User: How does a binder grip a patch of leucines and phenylalanines bordered by charged side chains? My target is a bacterial ABC transporter domain-containing protein, and my binder is a nanobody.

Target: MADSHDSSVVVSEALRADDLGKRVPLPSGELTILDGVGFTIAKGEAVAIVGASGSGKSTLLSLLAGLDVPSQGRVLLDGAALSALDEDGRARVRGEKVGFVFQSFQLLPSLTALENVMLPLELRGDDDAEGPARAILSQVGLGERLGHYPRQLSGGEQQRVALARAFVTRPAVLFADEPTGNLDTTTGQAIVELLFKLNRDAGTTLVLVTHDERLAARCGRILRLDGGRLVKA

Starting nanobody: QVQLVESGGGLVQPGGSLRLSCVASGFTSTAGMDNWFRQAPGKEREFVAGVIEKLGKTYYADSVKGRFTVSRDDAKNTVYLQMNSLKPEDTGVYYCKRDDFDYIGELWGQGTQVTVSS

Structure prediction before any mutation:
Amino acid sequence: MADSHDSSVVVSEALRADDLGKRVPLPSGELTILDGVGFTIAKGEAVAIVGASGSGKSTLLSLLAGLDVPSQGRVLLDGAALSALDEDGRARVRGEKVGFVFQSFQLLPSLTALENVMLPLELRGDDDAEGPARAILSQVGLGERLGHYPRQLSGGEQQRVALARAFVTRPAVLFADEPTGNLDTTTGQAIVELLFKLNRDAGTTLVLVTHDERLAARCGRILRLDGGRLVKA
Amino acid sequence: QVQLVESGGGLVQPGGSLRLSCVASGFTSTAGMDNWFRQAPGKEREFVAGVIEKLGKTYYADSVKGRFTVSRDDAKNTVYLQMNSLKPEDTGVYYCKRDDFDYIGELWGQGTQVTVSS
């Protein structure tokens, strides 16, 4: 198979998990959520992480994105060893290198669509946040909705704003956590097409967390999580 | 334990001033938006003013522009709302709210009563 030749496929890593584990204390002892998870993801790769509810996939995503700290092992994100950083350092890496799309959109309700999309650029210190924010909002079909607040937008429109916000910084890695979970089927399909279009246009590494096998099949590789461990494909 | 605690509310005559404070304890976030909301009797909570931590950029509801000023003291982890030229319409319970940019959930204070009455 052509894919068996490593030197023709991967130039460098976007993401690496080394012996990754997460445990939480309980009154009765410890609960192990993740145990010995290891993998690499190449730059530009689209990878799905699939698993049932309770498999640990949300915890894994939080560790990979630097939102939480592992109990064991480490994560390298675009060359940055997240486990060696304090909270300020992880926040800086997220702001520079990570885009995030959530099931529940996670827009700031007090800001307009334009202001929501401008914010990551402003936090990064860019001189012009408005130009790029307007451009990507137009690209996602919201050129006439720039001044709307989230409560004035449909669920599909809110997710389009969230996609625009995630991609506007041109992140090294984009994490999508159940991105259609709060959408009806037709709207969800449109959001999936937009997600993959934006990903292709930007060449961004995509990490998609989902229980939807059809959505996962859109990715080039699937990692299956069961009981906090990766299982063989 | 993470908490937001408002203070500074009270009874004031129309045209008067009050300064509200919101002190955050247990925060570890490096960036977020600090907001003031208010709720009049029988109405929904409405946005009043907000400030982006570290950027200092402020946002105001149209009804309070020019009369209210929001600010933040990063060293004290405290956000302020200076309310001038108060009107009876400003009466309500004022809440501070923290939105983290990492979206680990929203956090609300307990509220402080502001009453503007002649």
């Amino acid at each position: 198979m052509a894919d068996s030749h490593d030197s023709s496929v991967v130039v460098s890593e976007a993401l690496r998990a080394d012996d990754l584990g997460k445990r939480v204390p309980l009154p009765s002892g410890e609960l192990t959520i993740l145990d010995g998870v290891g993998f690499t993801i190449a730059k530009g790769e689209a990878v799905a992480i699939v698993g049932a509810s309770g498999s640990g996939k949300s915890t894994l995503l939080s560790l990979l994105a630097g939102l939480d700290v592992p109990s064991q092992g480490r994560v390298l994100l675009d060359g940055a060893a997240l486990s060696a950083l304090d909270e300020d350092g992880r926040a800086r890496v997220r702001g520079e290198k990570v885009g995030f799309v959530f099931q529940s959109f996670q827009l700031l309700p007090s800001l307009t669509a334009l202001e929501n999309v401008m914010l990551p650029l402003e936090l990064r210190g860019d001189d012009d946040a408005e130009g790029p924010a307007r451009a990507i909002l137009s690209q996602v079909g919201l050129g006439e909705r720039l001044g709307h607040y989230p409560r004035q937008l449909s669920g599909g429109e809110q997710q389009r704003v969230a996609l625009a916000r995630a991609f506007v910084t041109r992140p090294a890695v984009l994490f999508a956590d159940e991105p259609t979970g709060n959408l009806d089927t037709t709207t969800g399909q449109a959001i999936v097409e937009l997600l993959f279009k934006l990903n292709r246009d930007a060449g961004t590494t995509l990490v998609l967390v989902t229980h939807d096998e059809r959505l996962a099949a859109r990715c080039g590789r699937i990692l299956r999580l069961d009981g906090g461990r990766l299982v063989k494909a | 334990q993470v908490q937001l605690v408002e203070s500074g509310g009270g009874l004031v005559q129309p045209g008067g001033s009050l300064r509200l404070s919101c002190v955050a304890s247990g925060f570890t976030s490096t960036a977020g938006m600090d907001n003031w909301f208010r709720q009049a009797p029988g109405k929904e909570r409405e946005f009043v003013a907000g400030v982006i931590e570290k950027l200092g950029k402020t946002y105001y509801a149209d009804s309070v522009k020019g009369r209210f000023t929001v600010s933040r003291d990063d060293a004290k982890n405290t956000v302020y709302l200076q309310m001038n030229s108060l009107k009876p319409e400003d009466t309500g319970v004022y809440y501070c709210k923290r939105d983290d940019f990492d979206y680990i959930g929203e956090l609300w204070g307990q509220g402080t009563q502001v009453t503007v009455s002649s």

Reply: It has to cover the greasy surface without stranding charges away from water or a partner. All structures and binding effects here are computed, not measured. Numbering is sequential along each chain, not an antibody scheme, and residues are the nanobody's unless marked as the target's. Each mutant is compared with the working design, the best so far.

User: In CDR2, I52 rests on target L119, and Y59 on target L111 and E115. Is I52->A/Y59->Q better, worse or the same?

Reply: Far worse, by prediction, with no reliable bound arrangement to inspect. Both mutations remove nonpolar surface, which probably leaves the target's leucines less covered.

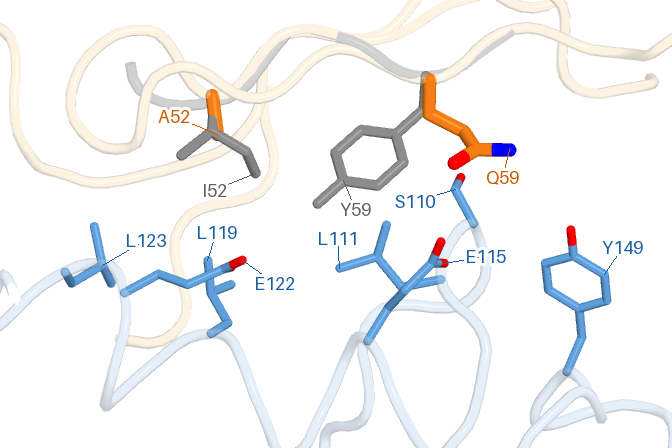
I52->A/Y59->Q is overlaid on the earlier pose near target L111, E115 and L119, with old side chains gray, new ones orange and target residues blue. Each close-up shows one of several predicted models, with close polar atoms joined by dashes; some don't hold up in repeat predictions, and the text doesn't count them.

User: In CDR1, T30 grazes target E87, and N35 target S110. Does T30->M/N35->T weaken or strengthen the grip?

Reply: It weakens the predicted grip. M30 only brushes target E87, A91 and R94, and T35 still grazes target S110. In CDR3, D102 escapes the like charge of target E87, but Y103 stops packing against target Q106, which may contribute to the loss.

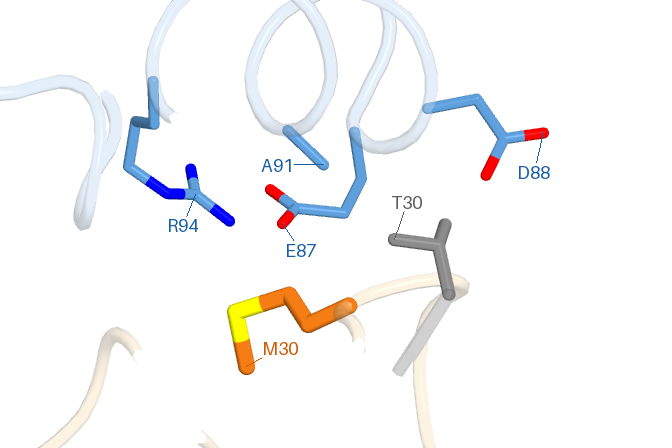
T30->M is shown near target E87, A91 and R94.

User: L55 in CDR2 lies against target E122 and L123, and D99 in CDR3 against target L108. What does L55->I/D99->L do to binding?

Reply: It greatly weakens predicted binding. I55 keeps target E122 but loses target L123, while L99 still meets target L108. I104 gains target F102, and D102 eases away from target E87. Isoleucine's earlier branching may fit poorly, or the aspartate may matter; the pair cannot tell us which.

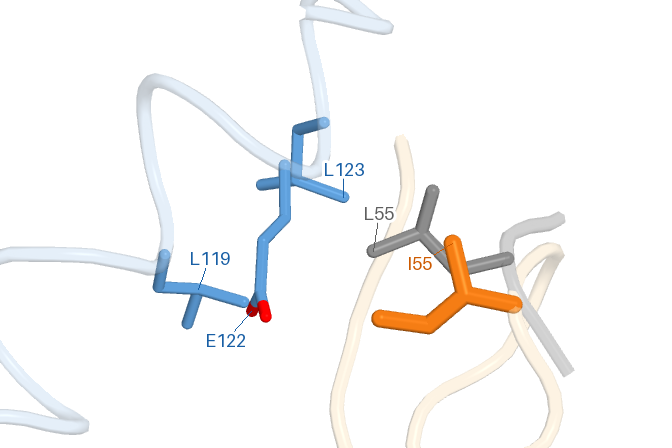
L55->I is shown beside target L119, E122 and L123.

User: N35 skims target S110, and Y59 covers target L111 and E115. Say whether N35->H/Y59->H raises binding.

Reply: It doesn't; computed binding falls sharply. H35 gains a hydrogen bond to target S110 and H59 keeps the tyrosine's partners, so the contacts don't explain the fall.

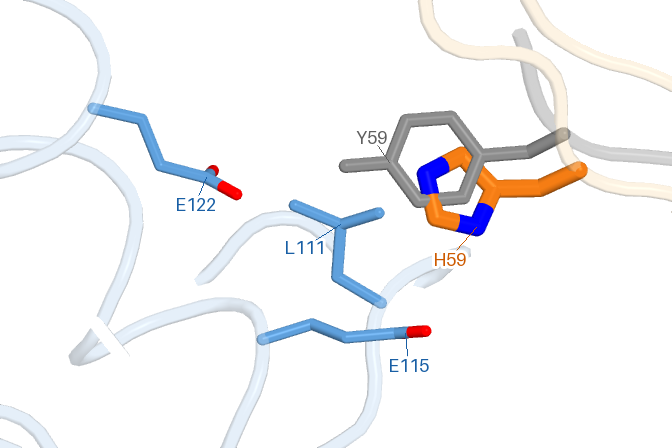
Y59->H is shown with target L111, E115 and E122.

User: K57 in CDR2 forms a salt bridge with target E122, and D99 touches target L108. D102 touches target L67 and pairs with target R94, near target E87. Is K57->N/D99->M/D102->Q better, worse or the same?

Reply: Far worse in the prediction, which finds no trustworthy placement. Neutralizing the binder's side of both salt bridges is a plausible cause, though the mutation at 99 could also be responsible.

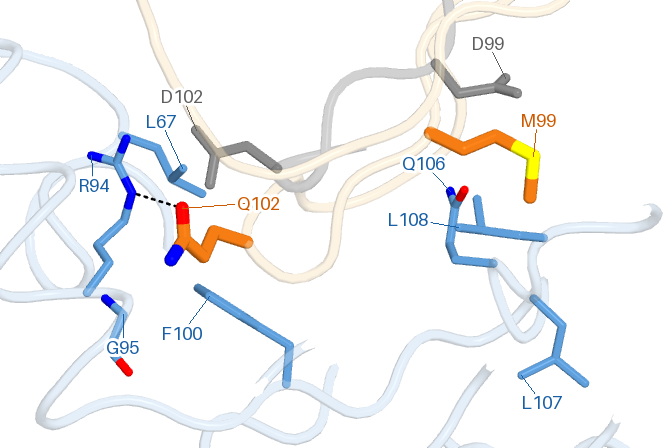
D99->M/D102->Q is shown near target L67, R94 and L108.

User: M33 in CDR1 sits on target L111, and D99 on target L108. Does M33->A/D99->S weaken or strengthen the grip?

Reply: It weakens the modelled grip severely, and the docking is uncertain. The smaller side chains may leave those leucines uncovered.

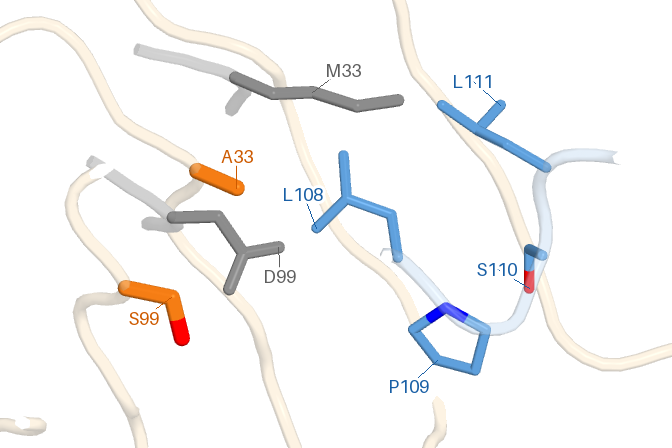
M33->A/D99->S is shown along the target loop from L108 to L111.

User: T30 brushes target E87, I52 meets target L119, and L55 meets target E122 and L123. What does T30->G/I52->L/L55->T do?

Reply: Predicted binding becomes much weaker, with no dependable pose. Threonine offers less greasy surface and glycine may loosen CDR1, but no single mutation can be blamed. The starting nanobody remains the working design.

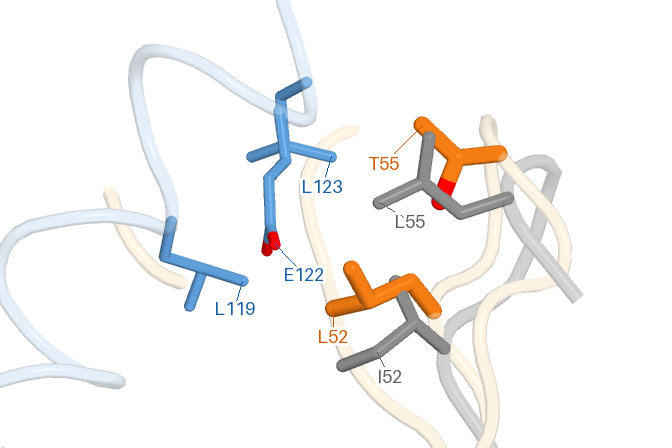
I52->L/L55->T is shown beside target L119, E122 and L123.

User: G32 in CDR1 has no steady contact. D102 touches target L67 and bridges to target R94, close to the negative target E87. Say whether G32->V/D102->E raises binding.

Reply: It does, by prediction, and both mutations enter the working design. V32 reaches target L119. E102 keeps the salt bridge, packs against target L67, R94 and F100, and no longer crowds target E87. F101 gains target R165, while Y103 loosens from target Q106. Valine's nonpolar surface and glutamate's longer reach could each help.

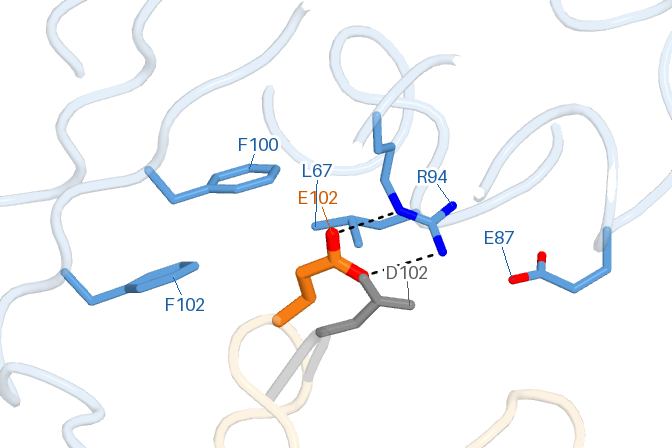
D102->E is shown among target L67, E87, R94 and F100.

User: T28 in CDR1 has no steady partner, while F101 in CDR3 contacts target L108, L119, L123 and R165. Is T28->V/F101->V better, worse or the same?

Reply: About the same, as computed, so neither mutation is kept. V28 finds no partner, and V101 holds target L108 and L119 while losing the others. A smaller hydrophobe apparently suffices here.

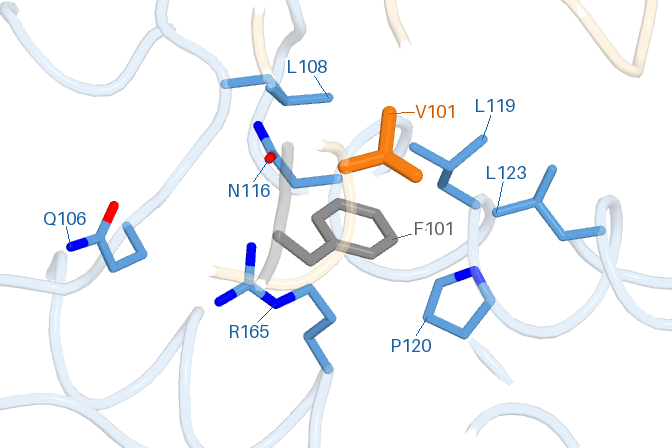
F101->V is shown among target L108, L119, L123 and R165.

User: V32 touches target L119, and E102 lies against target L67 and F100 while pairing with target R94. Does V32->S/E102->D weaken or strengthen the grip?

Reply: It weakens the expected grip. S32 makes no lasting contact. D102 keeps the salt bridge but loses target L67 and F100 and again sits near target E87, and F101 loses target R165. This supports the value of V32 and E102 together without separating them.

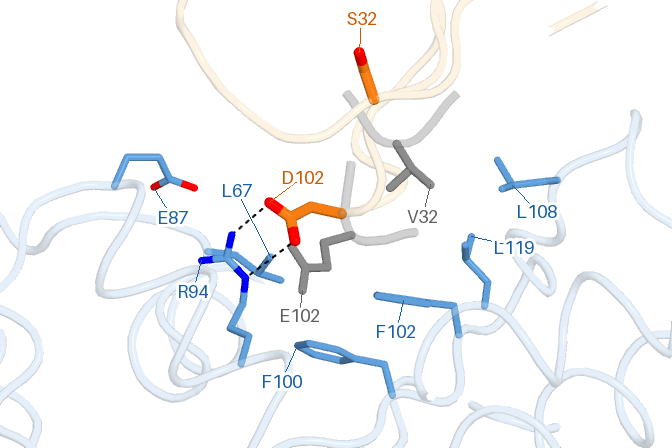
V32->S/E102->D is shown with target L67, E87, R94, F100 and L119.

User: L55 meets target E122 and L123, D99 meets target L108, and Y103 now just grazes target Q106. What does L55->K/D99->I/Y103->L do?

Reply: It weakens predicted binding drastically, and no convincing complex emerges. Losing L55 or D99 is a reasonable suspicion, since every mutant so far that replaces either fares badly.

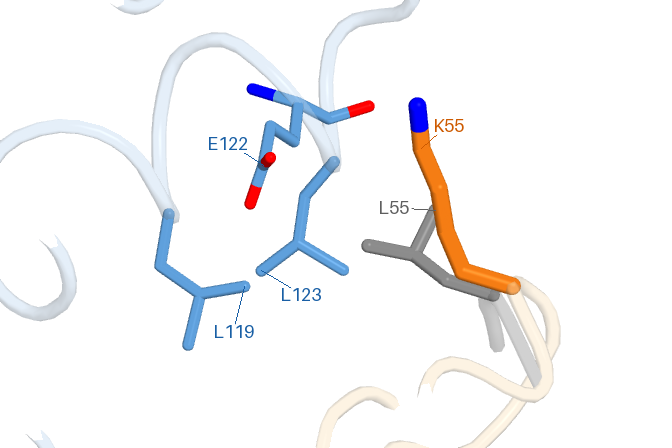
L55->K is overlaid on the earlier pose beside target L119, E122 and L123.

User: In CDR3, Y103 skims target Q106 and G105 has no stable contact. Say whether Y103->R/G105->I raises binding.

Reply: It does in the model, and both mutations are carried forward. R103 forms a salt bridge with target E87, rests on target L67 and makes a backbone hydrogen bond to target Q106. These gains probably outweigh its closeness to the positive target R94 and the loss of F101's contact with target L108. I105 has no steady partner, though it could affect the loop's shape.

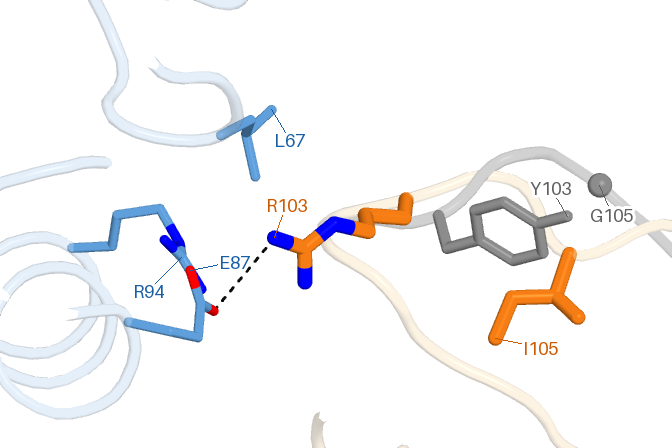
Y103->R/G105->I is shown with target L67, E87 and R94.

User: A31 in CDR1 and E106 in CDR3 lack steady contacts, while Y59 covers target L111 and E115. Is A31->I/Y59->I/E106->Q better, worse or the same?

Reply: Better, by prediction, and this becomes the working design. The pose shifts. I31 packs against target L123, while I59 only brushes target S110 and L111. The binder's Q106 lies against target F105 and Q106, hydrogen bonding to the latter's backbone.

Framework F37 gains target P109, and F101 trades target P120 for target F105 and L108. I52 leaves target L119, and K57 loses its bridge to target E122. Fuller coverage of the target's loop probably repays those losses, but no one mutation can take the credit.

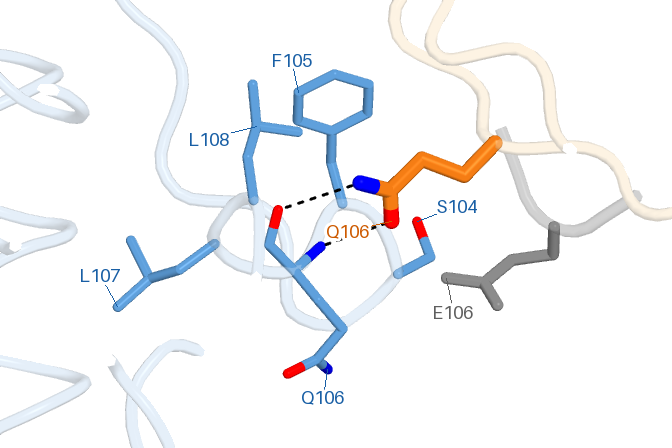
E106->Q is shown near target F105, Q106 and L108, with the old binder overlaid on the new pose.

User: In CDR3, D100 and I105 graze target F105, and I104 nestles against target F100, F102 and F105. Does D100->Y/I104->L/I105->T weaken or strengthen the grip?

Reply: It weakens the predicted grip greatly, and the pose moves again. Y100 and T105 have no steady partners. L104 keeps only F102 of the target's phenylalanines, adding packing and a backbone hydrogen bond to target Q106. F37 loses target P109, and F101 swaps target F105 and L108 for target P120. K57 regains its bridge and I59 settles on target L111, apparently too little to replace the lost hydrophobic packing.

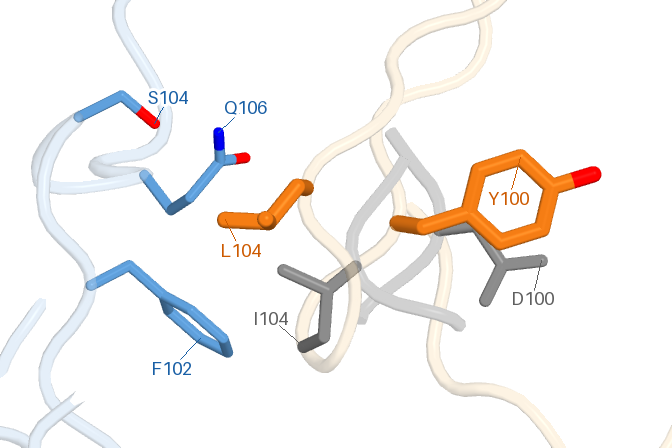
D100->Y/I104->L is shown near target F102, S104 and Q106, with the old binder overlaid on the new pose.

User: Which design comes out best overall?

Reply: The one carrying A31->I/G32->V/Y59->I/D102->E/Y103->R/G105->I/E106->Q. It is predicted to bind far better than the start, with a confidently modelled interface.

Its sequence: QVQLVESGGGLVQPGGSLRLSCVASGFTSTIVMDNWFRQAPGKEREFVAGVIEKLGKTIYADSVKGRFTVSRDDAKNTVYLQMNSLKPEDTGVYYCKRDDFERIIQLWGQGTQVTVSS

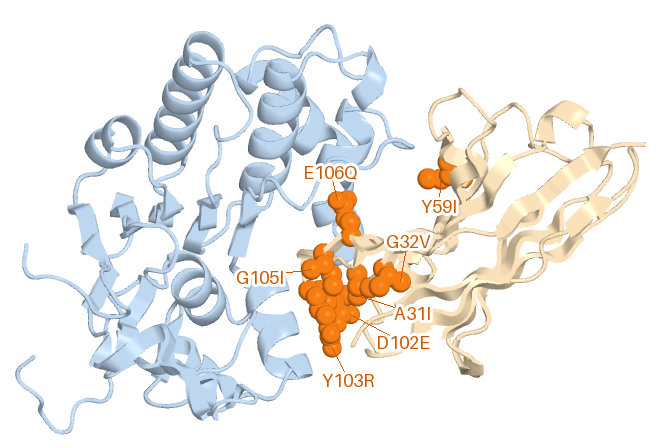
The whole final complex shows the target in pale blue and the binder in pale orange, with side chains that differ from the start as orange spheres.

User: What does this target want from a binder?

Reply: The predictions favor hydrophobic cover over both its phenylalanines and its leucines. I104 lies against target F100, F102 and F105, while F101 spans target F105, L108, L119 and L123, although valine is tolerated there in an earlier pose. I31, K54 and L55 gather around target L123, and framework F37 and F47 rest on target P109 and S110.

Around that core, they favor glutamate over aspartate at 102, which ends up touching target A91 and making a backbone hydrogen bond to target R94, and a neutral amide at 106 to bond with the target's loop. Valine at 32 and arginine at 103 also accompany gains, though their initial contacts are not prominent in the final pose.

They disfavor replacing L55 or D99, trimming nonpolar contacts at several positions together, and giving up the phenylalanine cluster, even when a salt bridge returns. Because these mutations all come in groups, each single-position preference remains an inference.